# Recognition of the chaperone FliS by a helical minibinder

The surface covered by the binder is a broad, mostly helical face of FliS, the flagellar secretion chaperone of Carboxydothermus. It mixes leucines and aromatic side chains with charged groups and short stretches of loop. The binder has 75 residues, and each candidate is a single edit to the working design, the best design up to that point. Every structure and every effect on binding described here is computed by structure prediction, not measured.

Target sequence: MNNPYAQYQMQNIATAPPEKLLIMLYDGAIKFLKQGLKALDDKKYDDFSYYISRTQDIISELMVTLDMDYEISKNLYQLYDYFMYRLIHGSVKKDRQSIEEVQKHLEELREAWVQAAAVKEKSIKDEG

Starting binder: MASLEEFSSLSKEEKIEIALSVLKNYRRPKVLRALEKFAKLMGDEDGDDSFRALKEFVKRERERERERRERERER

A model of the two together, with the target as the first chain:
């Protein structure tokens, strides 16, 4: 396909450092959570279960990305495990607050990744 | 279990430092593989051009990797 927008976005992804790719995963998870909350509000419980399951799939892959040789990765793994537990609870009980809690924490982590990426980018420029 | 209070109670600077430490240990192929799994679902379902581009990028990288391995085996 000779779509100029697709070629431009492919080039951006091809050169993206791992932190930007990680942020895309977070964006996907947060998007699914929002769709799940909307489905829950609309009493579309099959859609709700679907979107929460997709969120859990992304978090599971985030856990696989961690290098467990590092202590900080073990702490983050435990946090992701807690999110999985809360999402299961929220899905089974149709508990909006459990889902919103996970969404809030994912957004906080996403912001930390964004700020870390900005610091890394500035540090490279100052050195270079 | 990891406490939400422990992470939430960290200062902004502490959270950034943790994020930087984690990112140093991240490998692009692992993150890309995880992203590939969900790009298909996100692109097809939502029509988002950025996830469609990701899906196509991953497909082309698989093709390039296969071709590279074939050339190495021939030589």
């Amino acid at each position: 396909m000779n779509n100029p927008y697709a070629q431009y976005q492919m080039q951006n992804i091809a050169t993206a450092p791992p932190e930007k790719l990680l942020i895309m995963l977070y964006d996907g998870a947060i998007k699914f959570l929002k769709q799940g909350l909307k489905a829950l509000d609309d009493k579309k419980y099959d859609d709700f279960s679907y979107y929460i399951s997709r969120t859990q799939d992304i978090i599971s892959e985030l856990m696989v990305t961690l290098d467990m040789d590092y202590e900080i990765s073990k702490n983050l793994y435990q946090l992701y495990d807690y999110f999985m537990y809360r999402l299961i609870h929220g899905s089974v009980k149709k508990d909006r607050q459990s889902i919103e809690e996970v969404q809030k924490h994912l957004e906080e982590l996403r912001e930390a990744w964004v700020q870390a990426a900005a610091v890394k980018e500035k540090s490279i420029k100052d050195e270079g | 279990m990891a406490s939400l209070e422990e992470f939430s109670s960290l200062s902004k600077e502490e959270k950034i430092e943790i994020a930087l430490s984690v990112l140093k240990n991240y490998r692009r192929p692992k993150v890309l593989r995880a992203l590939e799994k969900f790009a298909k679902l996100m692109g097809d379902e939502d029509g988002d051009d950025s996830f469609r581009a990701l899906k196509e990028f991953v497909k082309r990288e698989r093709e390039r990797e296969r071709e590279r391995r074939e050339r190495e085996r021939e030589r």

1. The first candidate has glutamine in place of the binder's Glu61, a helix 4 residue with no steady hold on FliS. Predicted binding is essentially unchanged. The glutamine finds no lasting partner either, which probably explains why removing the charge matters so little. The edit is not kept.

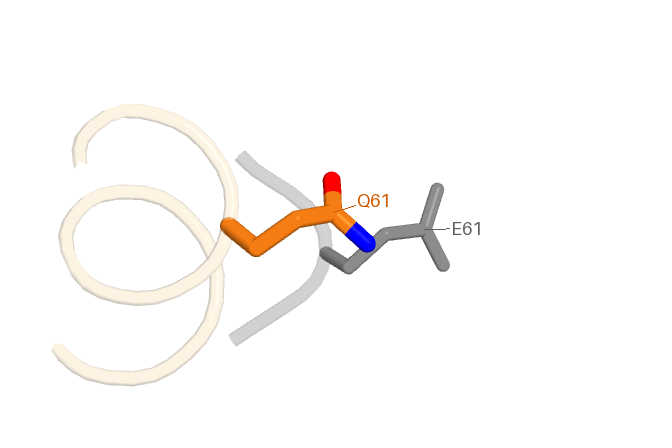
Glutamine in place of Glu61, with the old side chain gray and the new one orange; target residues, blue in the close-ups, are too distant to be drawn here. The close-ups each come from a single predicted structure, whose polar contacts are dashed; the description keeps to bonds found in a majority of the models.

2. Arginine goes in place of Leu23, which in helix 2 rests against the target's Glu19, Trp113 and Ala116. This candidate is a poorer predicted binder and is set aside. It cannot be placed reliably on FliS. Despite the nearby glutamate, a long charged side chain seems ill suited to this partly nonpolar site.

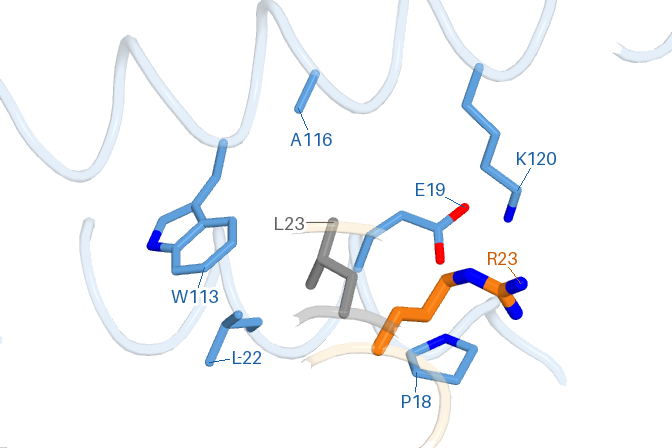
Arginine in place of Leu23, with target residues including Glu19, Trp113 and Ala116.

3. Glutamate in place of Asp49 lengthens a helix 4 side chain that only grazes the target's Gln9. The modelled interface is neither better nor worse. The glutamate makes no steady contact, suggesting a peripheral position, and the aspartate stays.

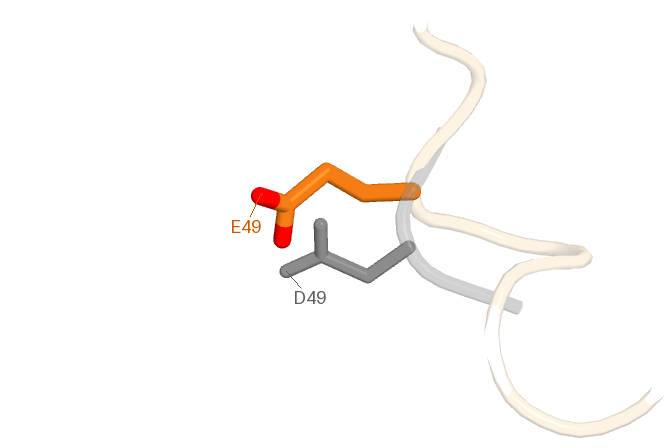
Glutamate in place of Asp49, with the old binder laid onto the new pose and no target residue near enough to draw.

4. Tyrosine in place of Glu45 alters a loop residue that just brushes the target's Tyr51. The edit is expected to leave affinity about the same and is not adopted. The new ring lies against Tyr50 and Tyr51 of FliS, but the binder's Ala34, Leu35 and Ala53 lose contacts, perhaps offsetting the gain.

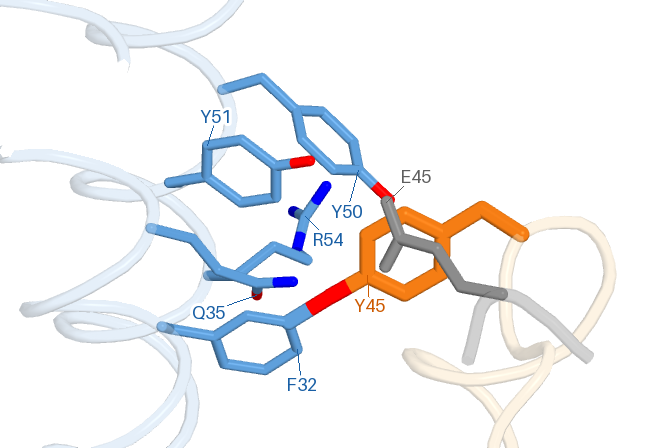
Tyrosine in place of Glu45, with target residues including Tyr50, Tyr51 and Arg54.

5. This candidate carries phenylalanine in place of Leu20, a helix 2 residue that leans on the target's Ala116. The modelled interface deteriorates, so leucine remains. With the binder's position now uncertain, one can only infer that a large, rigid ring fits poorly against this target helix.

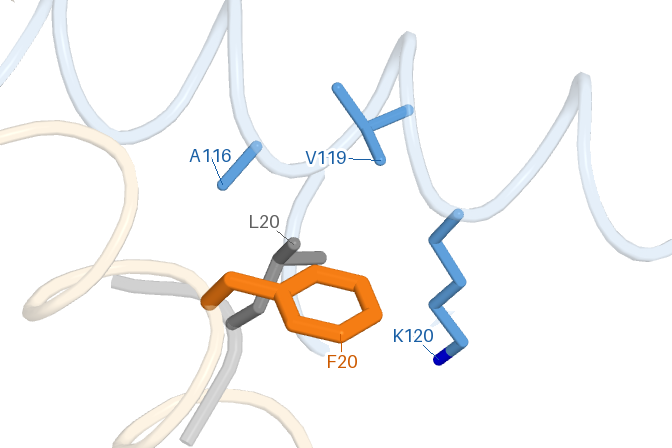
Phenylalanine in place of Leu20, beside target Ala116, Val119 and Lys120.

6. Alanine in place of Val22 trims a helix 2 side chain that meets the target's Ile72, Leu76 and Trp113. Predicted affinity hardly moves, and the edit is dropped. Alanine loses Leu76 but retains Ile72 and Trp113, while the binder's Tyr26 also reaches Trp113 and may compensate.

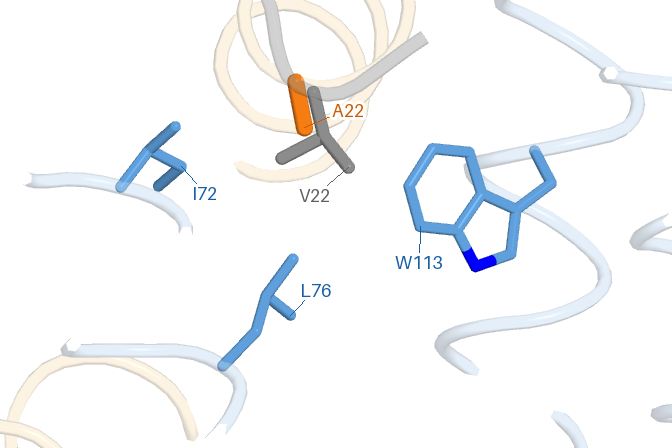
Alanine in place of Val22, beside target Ile72, Leu76 and Trp113.

7. In helix 3, glutamate goes in place of Ala34, which sits against the target's Leu25 and Glu61. The edit is expected to reduce affinity and is discarded. No dependable bound arrangement emerges, plausibly because a larger, negative side chain is pressed between a leucine and another carboxylate.

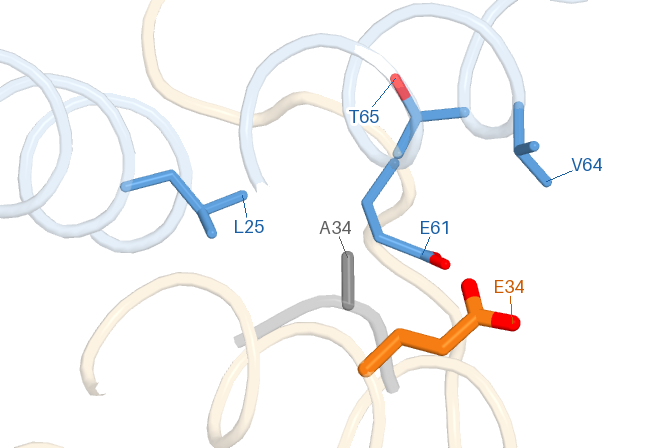
Glutamate in place of Ala34, with the variant laid onto the earlier design's pose near target Leu25, Glu61, Val64 and Thr65.

8. Tyrosine in place of Leu35 changes the helix 3 residue that covers the target's Leu21, Met24 and Leu25. The result is a poorer predicted binder, and leucine is retained. The binding geometry becomes uncertain; this aliphatic patch may offer neither room for the ring nor a partner for its hydroxyl.

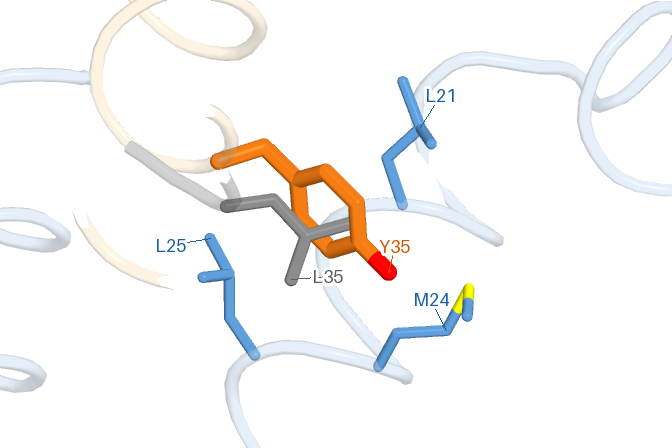
Tyrosine in place of Leu35, beside target Leu21, Met24 and Leu25.

9. Methionine in place of Val22 revisits the contact with the target's Ile72, Leu76 and Trp113. The modelled interface holds level, and valine stays. Methionine exchanges Leu76 for Ser73 while keeping the other partners. Taken with the alanine candidate, this suggests a site tolerant of nonpolar side chains of different lengths.

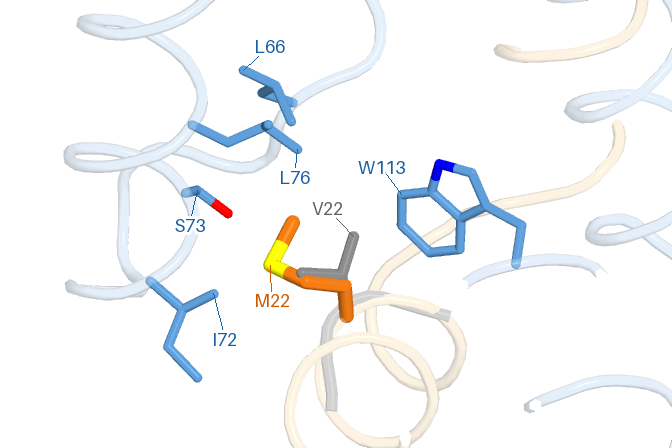
Methionine in place of Val22, with target residues including Ile72, Ser73 and Trp113.

10. Alanine in place of Leu4 shortens a helix 1 residue touching the target's Leu79 and His105. Predicted binding is about the same, and the edit is not carried forward. The candidate's placement is unreliable, however, so the tie is weak evidence that the leucine is dispensable.

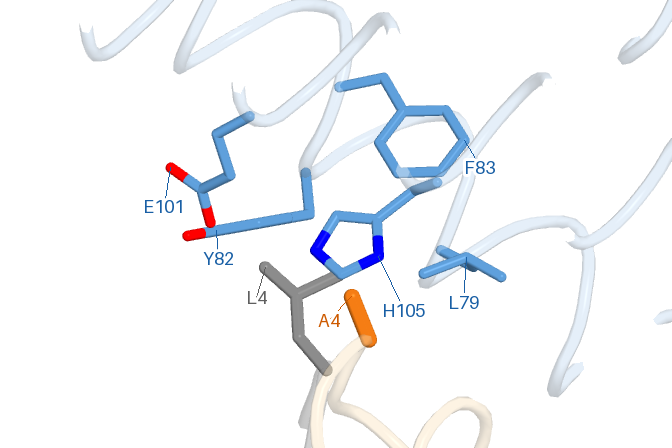
Alanine in place of Leu4, with target residues including Leu79, Tyr82 and His105.

11. Glutamine in place of Asn25 adds a methylene group to a helix 2 residue resting on the target's Tyr70. The modelled interface improves greatly, and this becomes the working design. On FliS, the glutamine lies against Leu66 and Tyr70 and forms hydrogen bonds to Ser73 and the backbone of Asp67. The extra length probably brings the same amide group within reach of these partners.

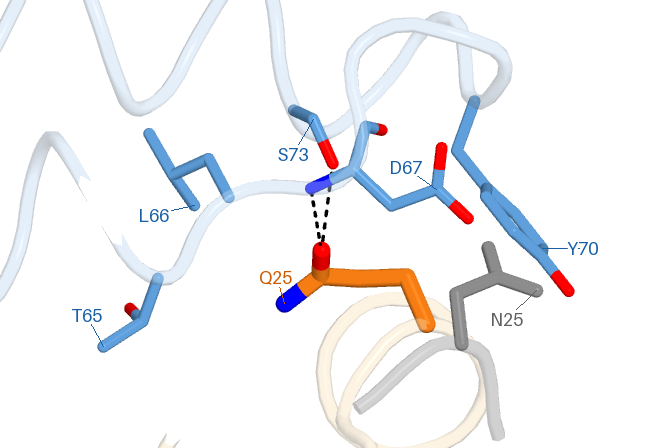
Glutamine in place of Asn25, with target residues including Leu66, Asp67, Tyr70 and Ser73.

12. Leucine goes in place of Phe57, whose ring extends from helix 4 to the target's Ile13 and Ala14. This edit is expected to reduce affinity and is not kept. Leucine touches the target's Met10 and Ile13 but loses Ala14, and the binder's Ala53 parts from Gln9. The broader ring may cover this region better.

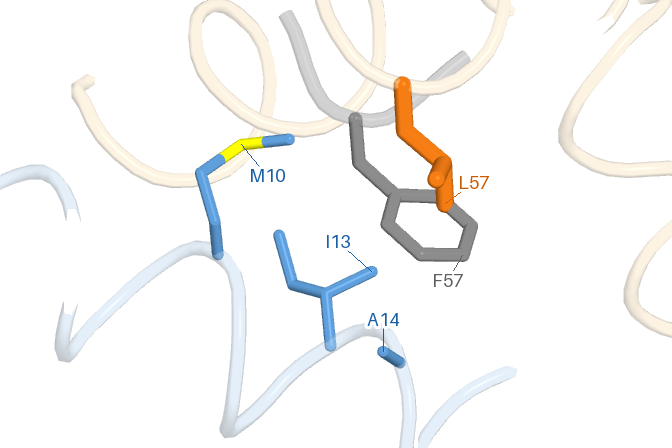
Leucine in place of Phe57, beside target Met10, Ile13 and Ala14.

13. Leucine in place of Tyr26 alters the loop after helix 2, where the tyrosine contacts the target's Leu22 and Thr65. The candidate is a better predicted binder and takes over as the working design. Leucine keeps the target's Leu22 and trades Thr65 for Pro18 and Glu19, while the binder's Arg28 gains the target's Leu21. A compact, branched side chain apparently sits better at the start of this target helix.

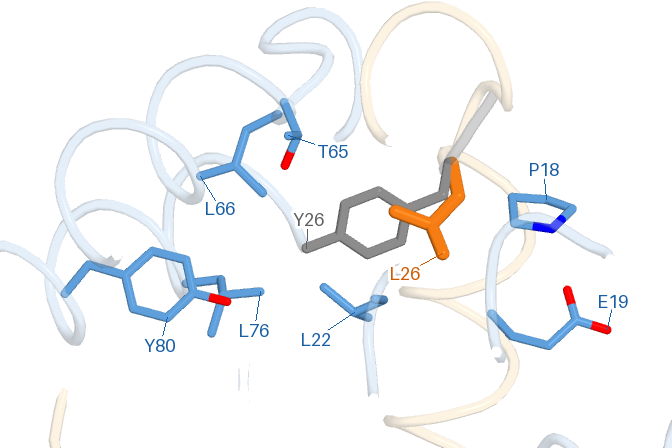
Leucine in place of Tyr26, with target residues including Pro18, Glu19, Leu22 and Thr65.

14. Glycine in place of Leu23 removes a side chain now touching the target's Glu19 and Ala116. The modelled interface deteriorates sharply, and the edit is rejected. The binder has no well-defined position. As with arginine, the loss of leucine's nonpolar fit is a likely cause, and glycine may also loosen helix 2.

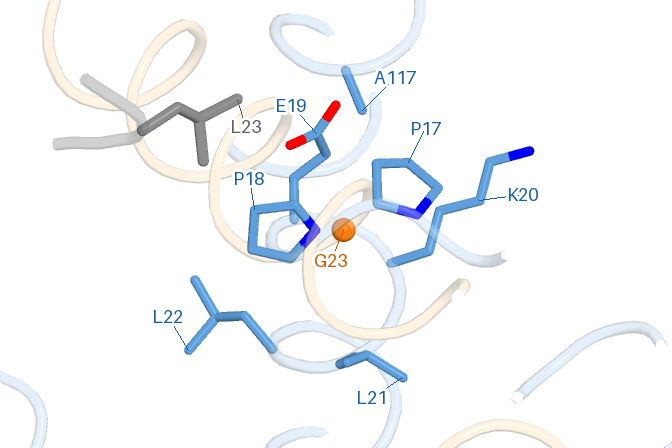
Glycine in place of Leu23, with the variant laid onto the earlier design's pose near target residues including Glu19, Leu22 and Ala117.

15. Alanine in place of Leu26 cuts back the residue lying against the target's Pro18, Glu19 and Leu22. This is a far poorer predicted binder, so leucine stays. The bound arrangement is uncertain, but the series suggests a preferred size and shape: alanine fills too little, and tyrosine fits less well than leucine.

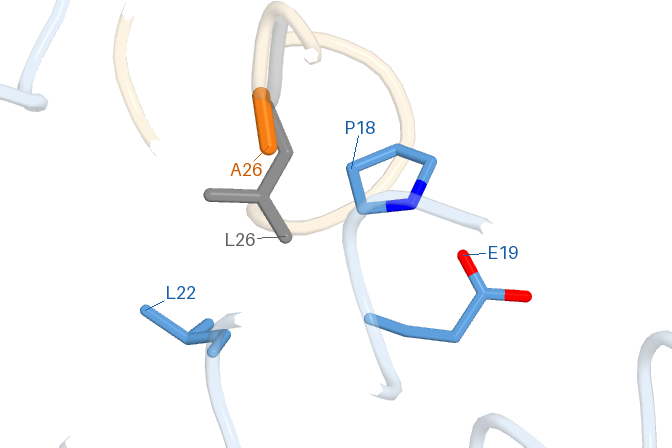
Alanine in place of Leu26, beside target Pro18, Glu19 and Leu22.

16. Histidine goes in place of Arg28, which in helix 3 touches the target's Pro18 and Leu21 and hydrogen-bonds to the backbone of Ile13, Ala14 and Ala16. The edit is expected to enhance affinity and joins the working design. Histidine gives up those bonds and rests against the target's Thr15 and Leu21. The binder's Ser50, Phe51 and Phe57 gain the target's Lys31, Phe32 and Leu21, respectively, although its Lys15 loses a salt bridge to Glu108. The shorter side chain may let helix 4 settle more favorably.

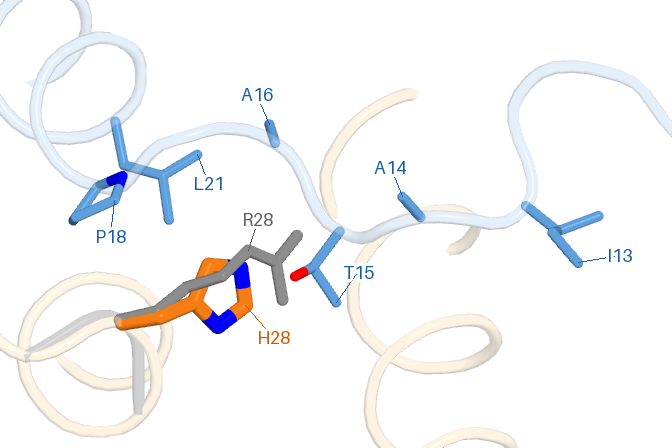
Histidine in place of Arg28, with target residues Ile13 to Ala16, Pro18 and Leu21.

17. Valine in place of Ala2 enlarges a helix 1 residue with no steady target contact. The modelled interface deteriorates markedly, and alanine is kept. Valine merely skims the target's Asn75, while the binder's His28, Ser50 and Phe51 lose contacts far away. The local contacts do not explain so large an effect.

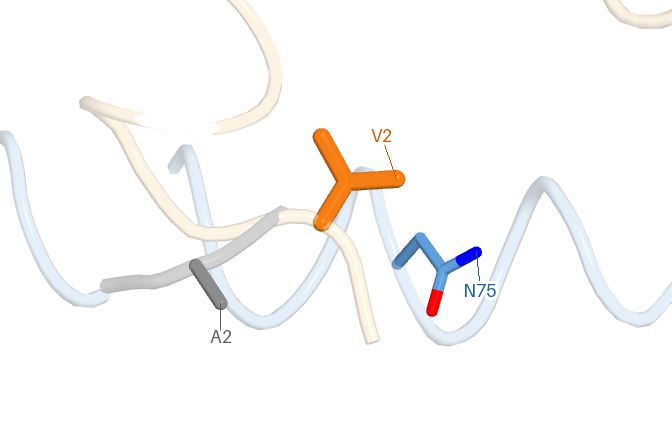
Valine in place of Ala2, with the old binder laid onto the new pose beside target Asn75.

18. Alanine again goes in place of Leu4, which now contacts the target's Leu79, Tyr82, Phe83 and His105. The edit is expected to reduce affinity greatly and is not adopted. Of those partners only His105 remains, and contacts shift around the binder's Leu26, His28 and Ser50. The contrast with candidate 10 suggests that leucine matters more once it is well seated in this aromatic patch.

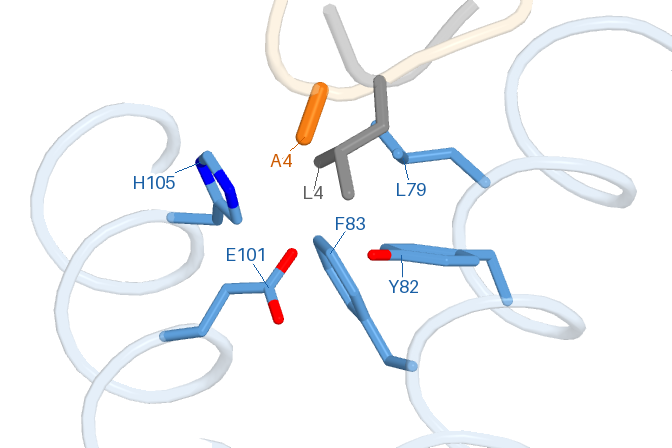
Alanine in place of Leu4, with target residues including Leu79, Tyr82, Phe83 and His105.

The best design overall is candidate 16, which combines glutamine in place of Asn25, leucine in place of Tyr26 and histidine in place of Arg28. It is a far better predicted binder than the starting design, and its interface is modelled with confidence.

Final binder: MASLEEFSSLSKEEKIEIALSVLKQLRHPKVLRALEKFAKLMGDEDGDDSFRALKEFVKRERERERERRERERER

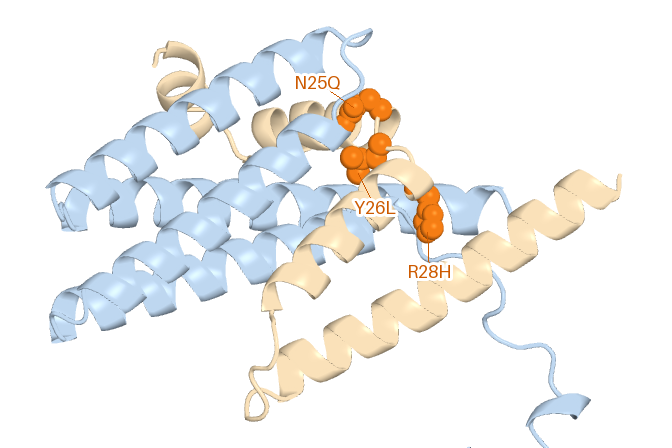
The whole final complex, with the target pale blue, the binder pale orange and the side chains that differ from the start as orange spheres.

On this face of FliS, the predictions favor well-fitted nonpolar side chains supported by precisely placed polar ones. The binder's Leu4 covers the target's Leu79, Tyr82 and Phe83, its Leu20 and Leu23 flank the target's Ala116, and its Leu35 covers the target's Leu21, Met24 and Leu25. Binder position 57 prefers phenylalanine to leucine, whereas position 22 tolerates nonpolar residues of several sizes.

The predicted gains cluster where binder helix 2 turns into helix 3. Position 25 favors an amide long enough to reach the target's Asp67 backbone and Ser73, position 26 a leucine against Pro18 and Leu22, and position 28 a histidine beside Thr15 and Leu21.

The predictions argue against aromatic bulk at binder positions 20 and 35, arginine or glycine at 23, glutamate at 34 opposite the target's Glu61, and alanine at 4 or 26. Valine at position 2 is also disfavored, for reasons that remain unclear.